Engineer: The target is a ubiquitin-like domain-containing protein from Percomorphaceae.

Target sequence: MDITISLLKGEPHILRVHPHDTVGSLKILIQQKLGIACETQKLVFVNGSSTTLNNDSATLESYSLRSGAKLSLLVTPVTPVAPIQVFFQNDKGVNTTYDIKPDETVSHFKSRVEAREGVAVSQQRLLHEGKEMNEGKLSNYKIRANSTIFQTLRLRGG

Starting minibinder: GKNSKKFSKKRIKKIKKLIRKIAKKNGKDFSEDKIEMVANIIIALFEENPEEEFLELLKYMFYQLFGHDVDEKDIEKIYRIFYLAQ

In silico complex, binder last:
């Protein structure tokens, strides 16, 4: 299906996507085509009311997007601050460090953990101050310089 | 759920009028499609953000639209639609 991405300035862009694509994969496509970092993208869809596409794991069809849909893209402020360093303690008690930006998403961070530690994103249970981090930005969980993120593994068996 | 909230047509109309006035004040004549897009972004910003962040995001959005800061009194008029009795 074809969707239109409109920025506040400039011409609209037509992107070809699949209904089963995720919002996260759409944001990656926008970054590839337009050079706009995924974490700065706020996508707004209007179909009688305004809806922000804020669940990166949701499919485009779950937001009722159809061919010809018009999305408005707001580029949020990118704070020109250096990444902050955080500690990461894995399920074996081993400590490492990551340099993160406060607006980095939990999903993106889990992908970085998978790449470095070899633990599948679906098996990761990440905690900060006893709260599990599942969606949203790392800063939403009060992550700051020298915070420790704890990893546990998801247990199956009910 | 079944309880979809729609922003009142009267309030949306008021937002669009303010956007048009701000655009003219800053040397632009926006199409109706542009005005509607900007209004919908403003509504999304209100719904997704706490009050103290909403005002700053409005300033940032209008800065992006025009490439310069817009009169803060005009931004305040939009803010009042959401947080003050009319």
């Amino acid at each position: 299906m074809d969707i239109t991405i409109s920025l506040l300035k400039g011409e609209p862009h037509i992107l070809r996507v699949h209904p089963h694509d995720t919002v996260g994969s759409l944001k990656i496509l926008i970054q590839q085509k337009l050079g706009i970092a995924c974490e700065t993208q706020k996508l707004v869809f209007v179909n009688g009311s305004s809806t922000t596409l804020n669940n990166d794991s949701a499919t485009l069809e779950s937001y009722s997007l159809r061919s010809g849909a018009k999305l408005s893209l707001l580029v949020t402020p990118v704070t020109p601050v250096a990444p902050i360093q955080v500690f990461f303690q894995n399920d074996k008690g081993v400590n490492t460090t990551y340099d993160i930006k406060p607006d980095e998403t939990v999903s993106h961070f889990k992908s970085r953990v998978e790449a470095r530690e070899g633990v599948a994103v679906s098996q990761q249970r990440l905690l900060h101050e006893g709260k599990e981090m599942n969606e949203g930005k790392l800063s939403n969980y009060k992550i700051r310089a020298n915070s420790t993120i704890f990893q546990t593994l998801r247990l199956r068996g009910g | 759920g079944k309880n979809s909230k729609k922003f009142s047509k009267k309030r949306i109309k008021k937002i669009k009028k303010l956007i048009r006035k701000i655009a003219k004040k800053n040397g632009k004549d926006f199409s109706e499609d542009k005005i509607e897009m900007v209004a919908n972004i403003i509504i999304a910003l209100f719904e997704e953000n706490p009050e103290e962040e909403f005002l700053e995001l409005l300033k940032y959005m209008f800065y992006q639209l025009f490439g310069h800061d817009v009169d803060e009194k005009d931004i305040e008029k939009i803010y009042r639609i959401f947080y003050l009795a009319q």

Analyst: All structures and effects here are computed predictions, with no experimental confirmation.

Engineer: After Met61→Val in the binder's third helix, does it bind the target more or less avidly?

Analyst: More avidly, the prediction suggests. Met61 rests against target Leu74, while valine reaches both Leu74 and Leu8, so a compact, branched side chain may fit this hydrophobic patch better. Binder Tyr60 gains contact with target Val75, though binder Gln64 loses its hydrogen bond there. This variant becomes the parent sequence.

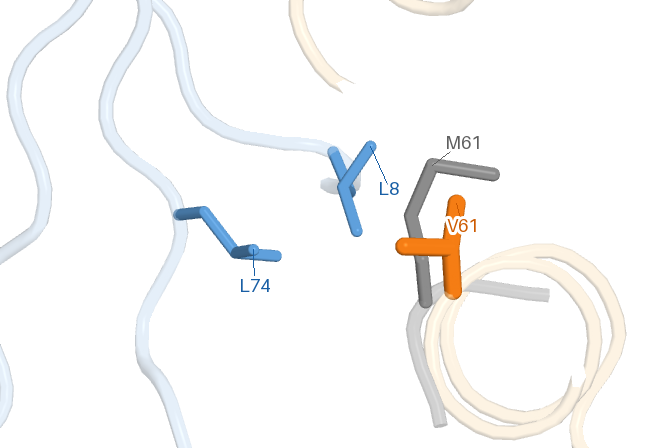
Met61→Val beside target Leu8 and Leu74, with the old side chain gray, the new one orange and target residues blue. These views use one predicted model apiece and draw its polar contacts as dashes; a bond that most other predictions lack is treated as absent in the text.

Engineer: How would you describe the impact of Gly1→Ser and Ser4→Gly?

Analyst: Negligible for predicted binding, most likely. Both lie in a binder loop that makes no lasting target contact before or after. The parent sequence stays.

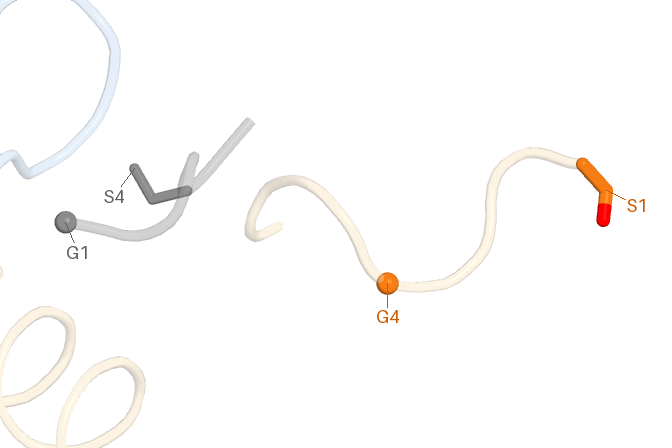
Gly1→Ser and Ser4→Gly, with the old binder overlaid on the new pose and no target residue nearby.

Engineer: Assume Lys34→Tyr and Met37→Gln are introduced in the second helix. Is binding predicted to drop?

Analyst: Yes, it's predicted to drop, so neither is kept. In the parent sequence, Lys34 hydrogen-bonds to the backbone of target Leu8, and Met37 lies across target Ser6, Leu7, Leu8 and Ser72. The variant cannot be placed reliably, leaving its contacts unknown.

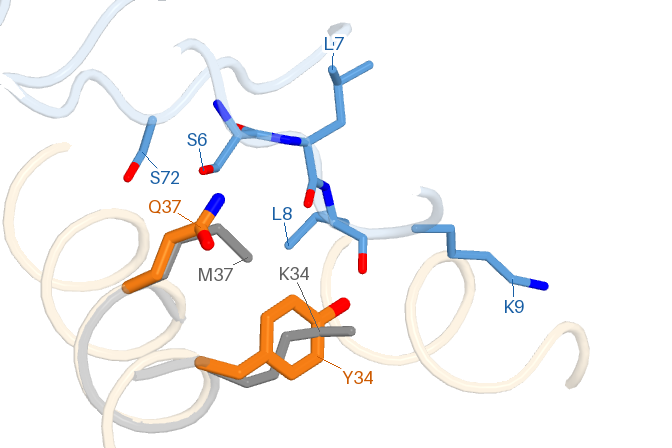
Lys34→Tyr and Met37→Gln overlaid on the earlier pose, near target Ser6, Leu8 and Ser72.

Engineer: Would Leu45→Tyr with Glu48→Gln, further along that helix, compromise the binder's hold?

Analyst: Yes, the modelled hold weakens, and both are dropped. Leu45 sits against target Lys42 and Leu74, while Glu48 forms a salt bridge with target Lys42 and hydrogen bonds with Thr52 and Asn54. No dependable pose emerges, but added bulk or lost charge could be responsible.

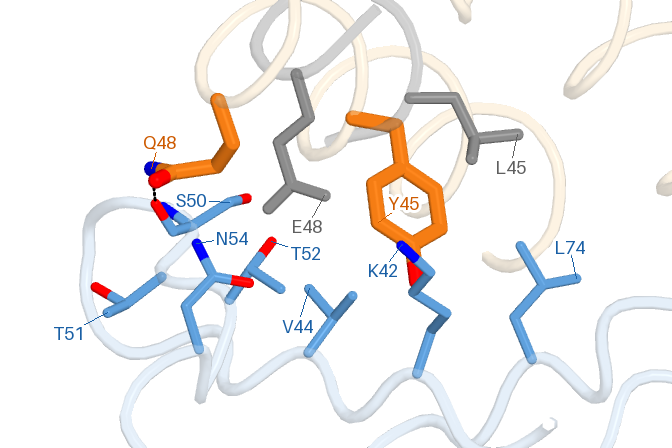
Leu45→Tyr and Glu48→Gln near target Lys42, Thr52, Asn54 and Leu74.

Engineer: Can Lys34→His, Asn40→Gln, Glu48→Lys and Tyr60→Leu together be regarded as beneficial?

Analyst: No, they are predicted to be highly detrimental, with no trustworthy pose, and are discarded. All the original residues touch the target, including Asn40 at target Val46 and Ser50, and Tyr60 along target Val75 to Pro77. Lysine at 48 might repel target Lys42, but this trial cannot apportion blame.

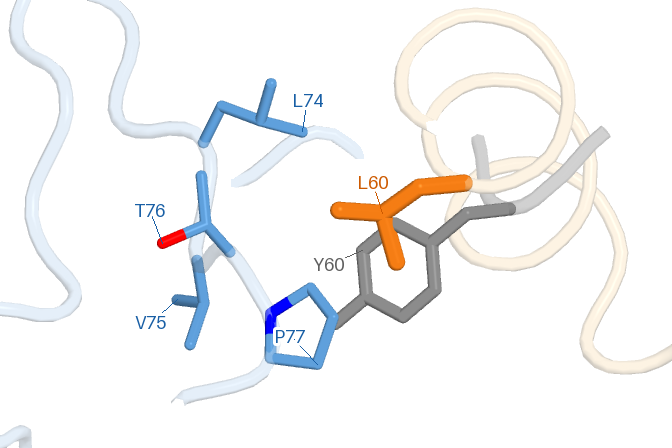
Tyr60→Leu beside target Leu74, Val75, Thr76 and Pro77.

Engineer: Is Asp74→Tyr, in the binder's fourth helix, likely to be harmful?

Analyst: No, it's expected to be neutral. Neither side chain steadily engages the target, which probably explains why such different chemistry matters so little. Aspartate stays.

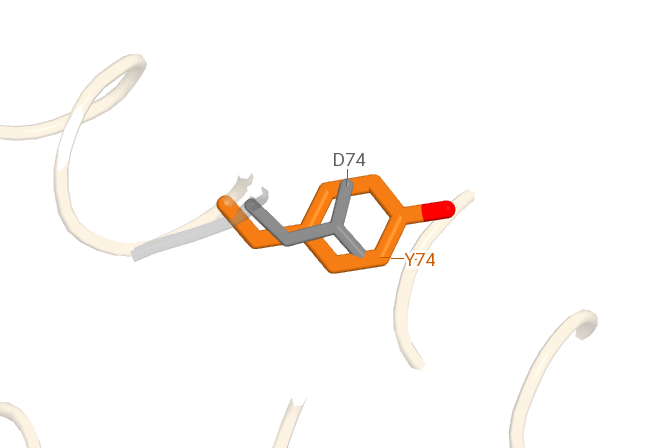
Asp74→Tyr, with the old binder overlaid on the new pose and no target residue in range.

Engineer: After Val61→Ala, does the binder bind more or less avidly?

Analyst: Less avidly, by the prediction, and its placement becomes uncertain. Alanine is probably too short to cover target Leu8 and Leu74. Since methionine also fares worse than valine, the site seems to prefer an intermediate size. Val61 remains.

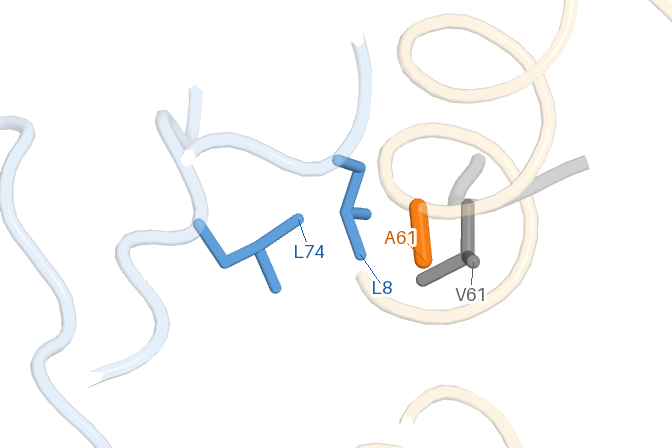
Val61→Ala beside target Leu8 and Leu74.

Engineer: What is the impact of Ala44→Leu in the second helix with Leu65→Val in the third?

Analyst: Negative, as computed, so neither carries forward. Leu44 keeps alanine's contact with target Val44 and adds Thr52, while Val65 still touches target Leu8. However, binder Asn40 and Glu48 lose hydrogen bonds to target Ser50 and Asn54 respectively, and binder Leu45 leaves target Lys42. Extra bulk at 44 may displace its neighbours, though the shorter residue at 65 could also matter.

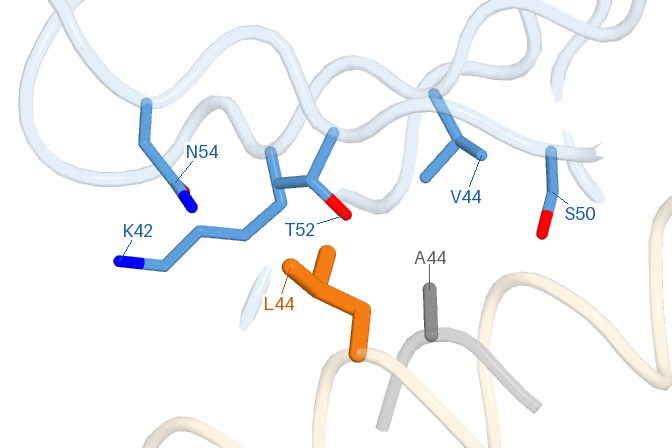
Ala44→Leu among target Lys42, Val44, Ser50, Thr52 and Asn54.

Engineer: Suppose Gly1→Ser, Met37→Gln, Tyr63→Glu and Arg80→Glu are introduced. Does predicted binding drop?

Analyst: No, it's predicted to stay about level, and the parent sequence is unchanged. Gln37 trades methionine's packing for hydrogen bonds to the backbone of target Ser6 and Leu7, perhaps an even exchange, while binder Val61 loses touch with target Leu8. The other substituted positions make no stable target contact. This hints that Tyr34 is the costlier partner in the earlier pairing with Gln37.

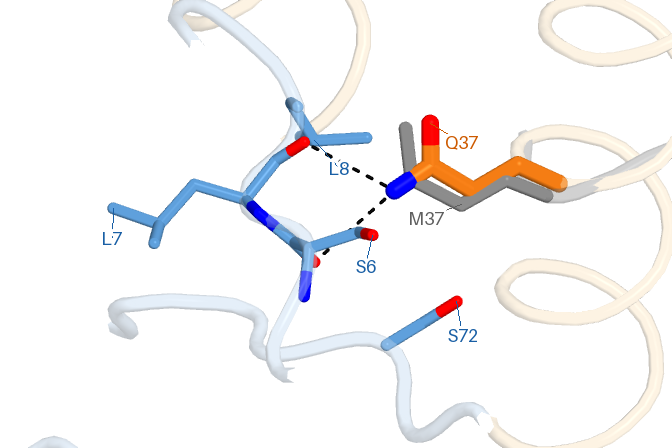
Met37→Gln beside target Ser6, Leu7, Leu8 and Ser72.

Engineer: Would Ile43→Thr and Glu48→Asn, both in the second helix, loosen the binder's hold?

Analyst: Yes, a looser hold is predicted, and both are set aside. Threonine loses isoleucine's glancing contact with target Ser50. Asn48 still bonds to target Thr52 but gives up the Lys42 salt bridge and the Asn54 bond, plausibly because it is shorter and uncharged. Binder Met37 also loses much of its packing, and new contacts from binder Leu57 and Gln64 apparently don't compensate.

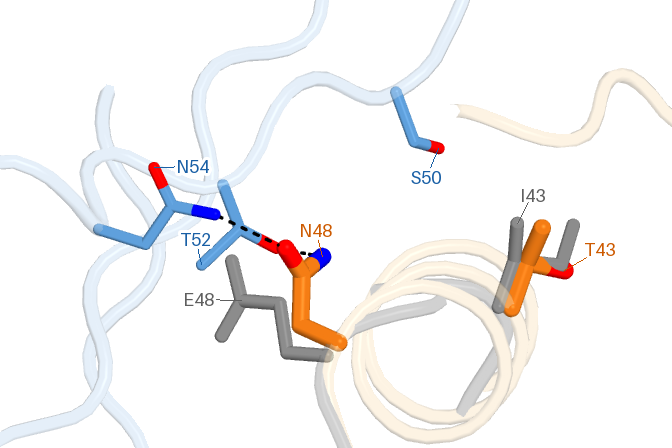
Ile43→Thr and Glu48→Asn near target Ser50, Thr52 and Asn54, with the old binder overlaid on the new pose.

Engineer: Can Ile43→Met with Leu65→Gln be considered beneficial for engaging the target?

Analyst: No, the computed effect is strongly detrimental, and the pair is rejected. No reliable arrangement is found. Leu65 normally meets target Leu8, where a polar amide would probably be a poor match, although a contribution from Met43 cannot be excluded.

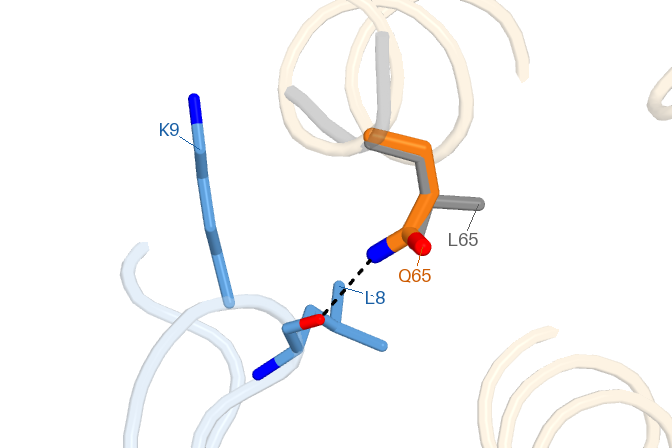
Leu65→Gln beside target Leu8 and Lys9.

Engineer: Is Lys34→Arg alone likely to harm binding?

Analyst: Yes, harm is predicted, so lysine stays. Arginine preserves both the positive charge and the hydrogen bond to the backbone of target Leu8, so the contacts don't explain the loss.

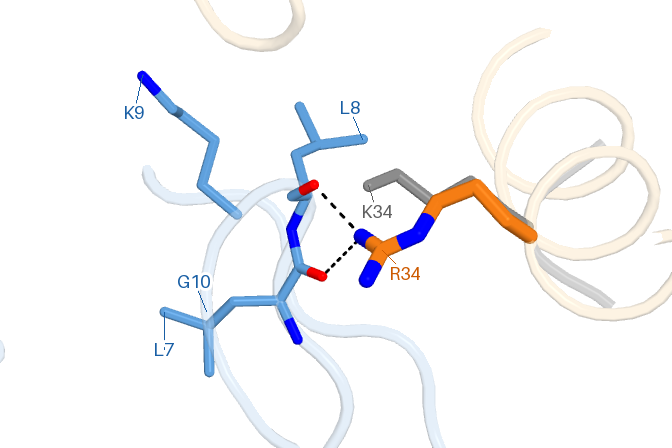
Lys34→Arg beside target Leu7, Leu8, Lys9 and Gly10.

Engineer: After Val38→Ala, Glu47→Lys, Asn49→Tyr and Gln64→Asn, is binding more or less avid?

Analyst: Far more avid, as modelled, and this becomes the parent sequence. In the third helix, Gln64 only grazes target Leu8 and Lys9, whereas the shorter Asn64 nestles against Leu8, Leu74 and Val75 and hydrogen-bonds to the Val75 backbone. Binder loop position 49, previously unengaged, now lays a tyrosine against target Lys42. Positions 38 and 47 in the second helix remain marginal contacts.

Binder Lys34 also gains packing against target Leu8 and bonds to the backbone of Leu7 and Gly10, while binder Leu45 and Tyr60 let go of target Lys42 and Val75 respectively. No single substitution can take the credit.

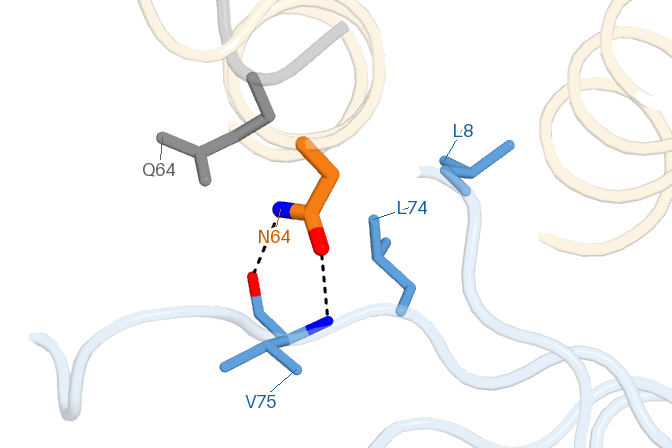
Gln64→Asn beside target Leu8, Leu74 and Val75.

Engineer: How would you describe the effect of Met37→Gln with Asn64→Gln?

Analyst: Most likely negative for predicted binding, so neither is adopted. Gln37 hydrogen-bonds to target Ser6 and Ser72 but loses Leu7, and binder Lys34 loses its bond to target Gly10. Gln64 keeps the same partners as asparagine. Since Gln37 is tolerated in another combination, the longer amide at 64 may fit less comfortably, but the contacts don't settle it.

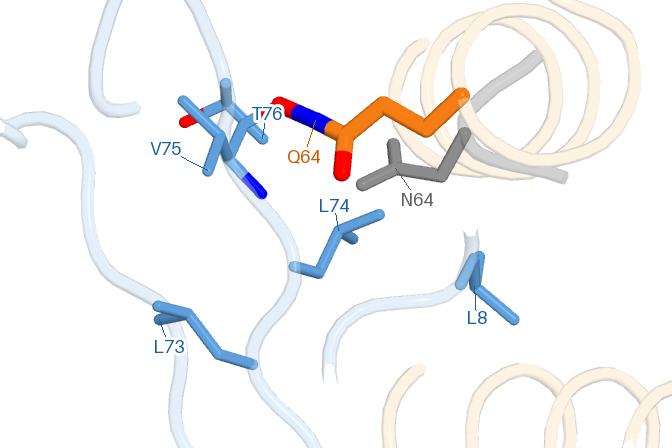
Asn64→Gln near target Leu8, Leu74, Val75 and Thr76.

Engineer: Assume Pro50→Glu in the binder's loop and Leu57→Tyr in its third helix. Is binding predicted to fall?

Analyst: No, it's predicted to rise, and both join the parent sequence. Tyr57 retains leucine's contact with target Lys42 and extends to Thr76. Binder Glu48 gains a salt bridge to target Lys42 and a hydrogen bond to Thr52, and binder Tyr49 now hydrogen-bonds to that lysine too. The larger ring may help organise this cluster. Position 50 stays off the target, though removing proline could let the loop adjust.

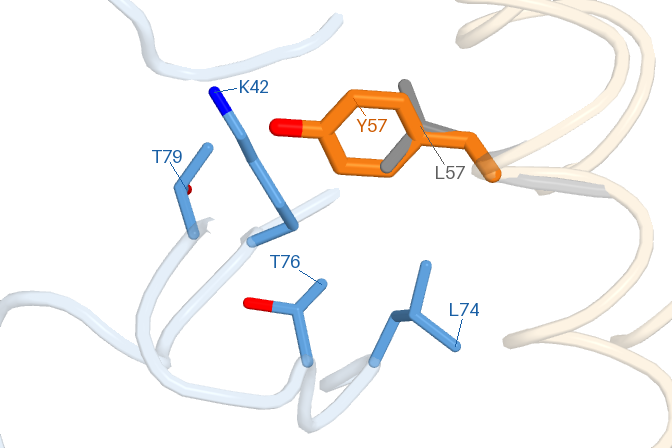
Leu57→Tyr near target Lys42, Leu74, Thr76 and Thr79.

Engineer: Would Leu45→Phe, Lys47→Leu, Tyr49→Ile and Asn64→Phe compromise the hold?

Analyst: Yes, severely, according to the prediction, and none is retained. Binder Lys47, Tyr49 and Asn64 hydrogen-bond to target Ser50, Lys42 and Val75 respectively, and their replacement side chains cannot. The phenylalanines might also crowd target Leu74, which Leu45 and Asn64 touch. Without a credible pose, both explanations are tentative.

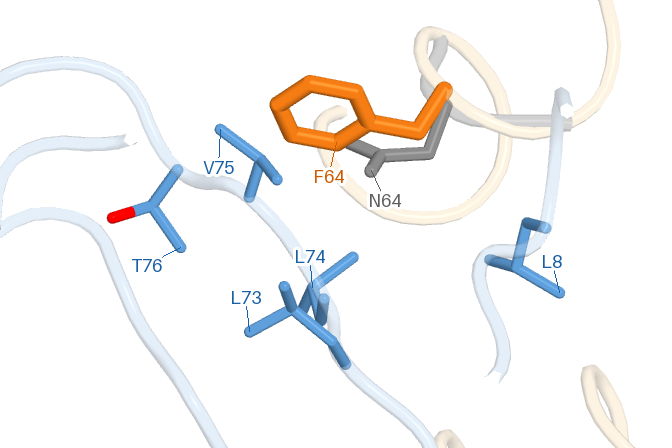
Asn64→Phe overlaid on the earlier pose, near target Leu8, Leu74 and Val75.

Engineer: Which design comes out best overall?

Analyst: The one carrying Val38→Ala, Glu47→Lys, Asn49→Tyr, Pro50→Glu, Leu57→Tyr, Met61→Val and Gln64→Asn. Its interface is confidently modelled, and its predicted binding is far better than the starting design's.

Final sequence: GKNSKKFSKKRIKKIKKLIRKIAKKNGKDFSEDKIEMAANIIIALFKEYEEEEFLEYLKYVFYNLFGHDVDEKDIEKIYRIFYLAQ

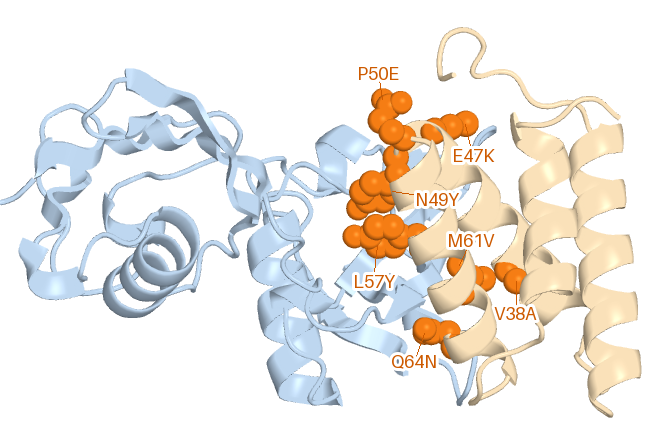
The final complex, with the target pale blue, the binder pale orange and side chains that differ from the start as orange spheres.

Engineer: What does this target want from a binder?

Analyst: The predictions favor moderately sized hydrophobic side chains over target Leu8, Val44 and Leu74, supplied by binder Met37, Ile41, Leu45, Val61 and Leu65, alongside a small Ala44. Size is clearest at 61, where valine outperforms both methionine and alanine.

Around that patch, they favor hydrogen bonds to the target's backbone: binder Lys34 to the loop around target Leu8, and the short amide of binder Asn64 to target Val75. Binder Asn40 and Lys47 hold target Ser50. Target Lys42 appears best served by an acidic Glu48 with aromatic Tyr49 and Tyr57 on the binder, while binder Tyr60 covers target Thr76 and Pro77.

They argue against replacing Lys34, even with arginine. Less certainly, because those substitutions come in groups, they disfavor losing the negative charge at 48, adding bulk at 44 or 45, shortening Leu65 or making it polar, and swapping the hydrogen-bonding rim for hydrophobic side chains.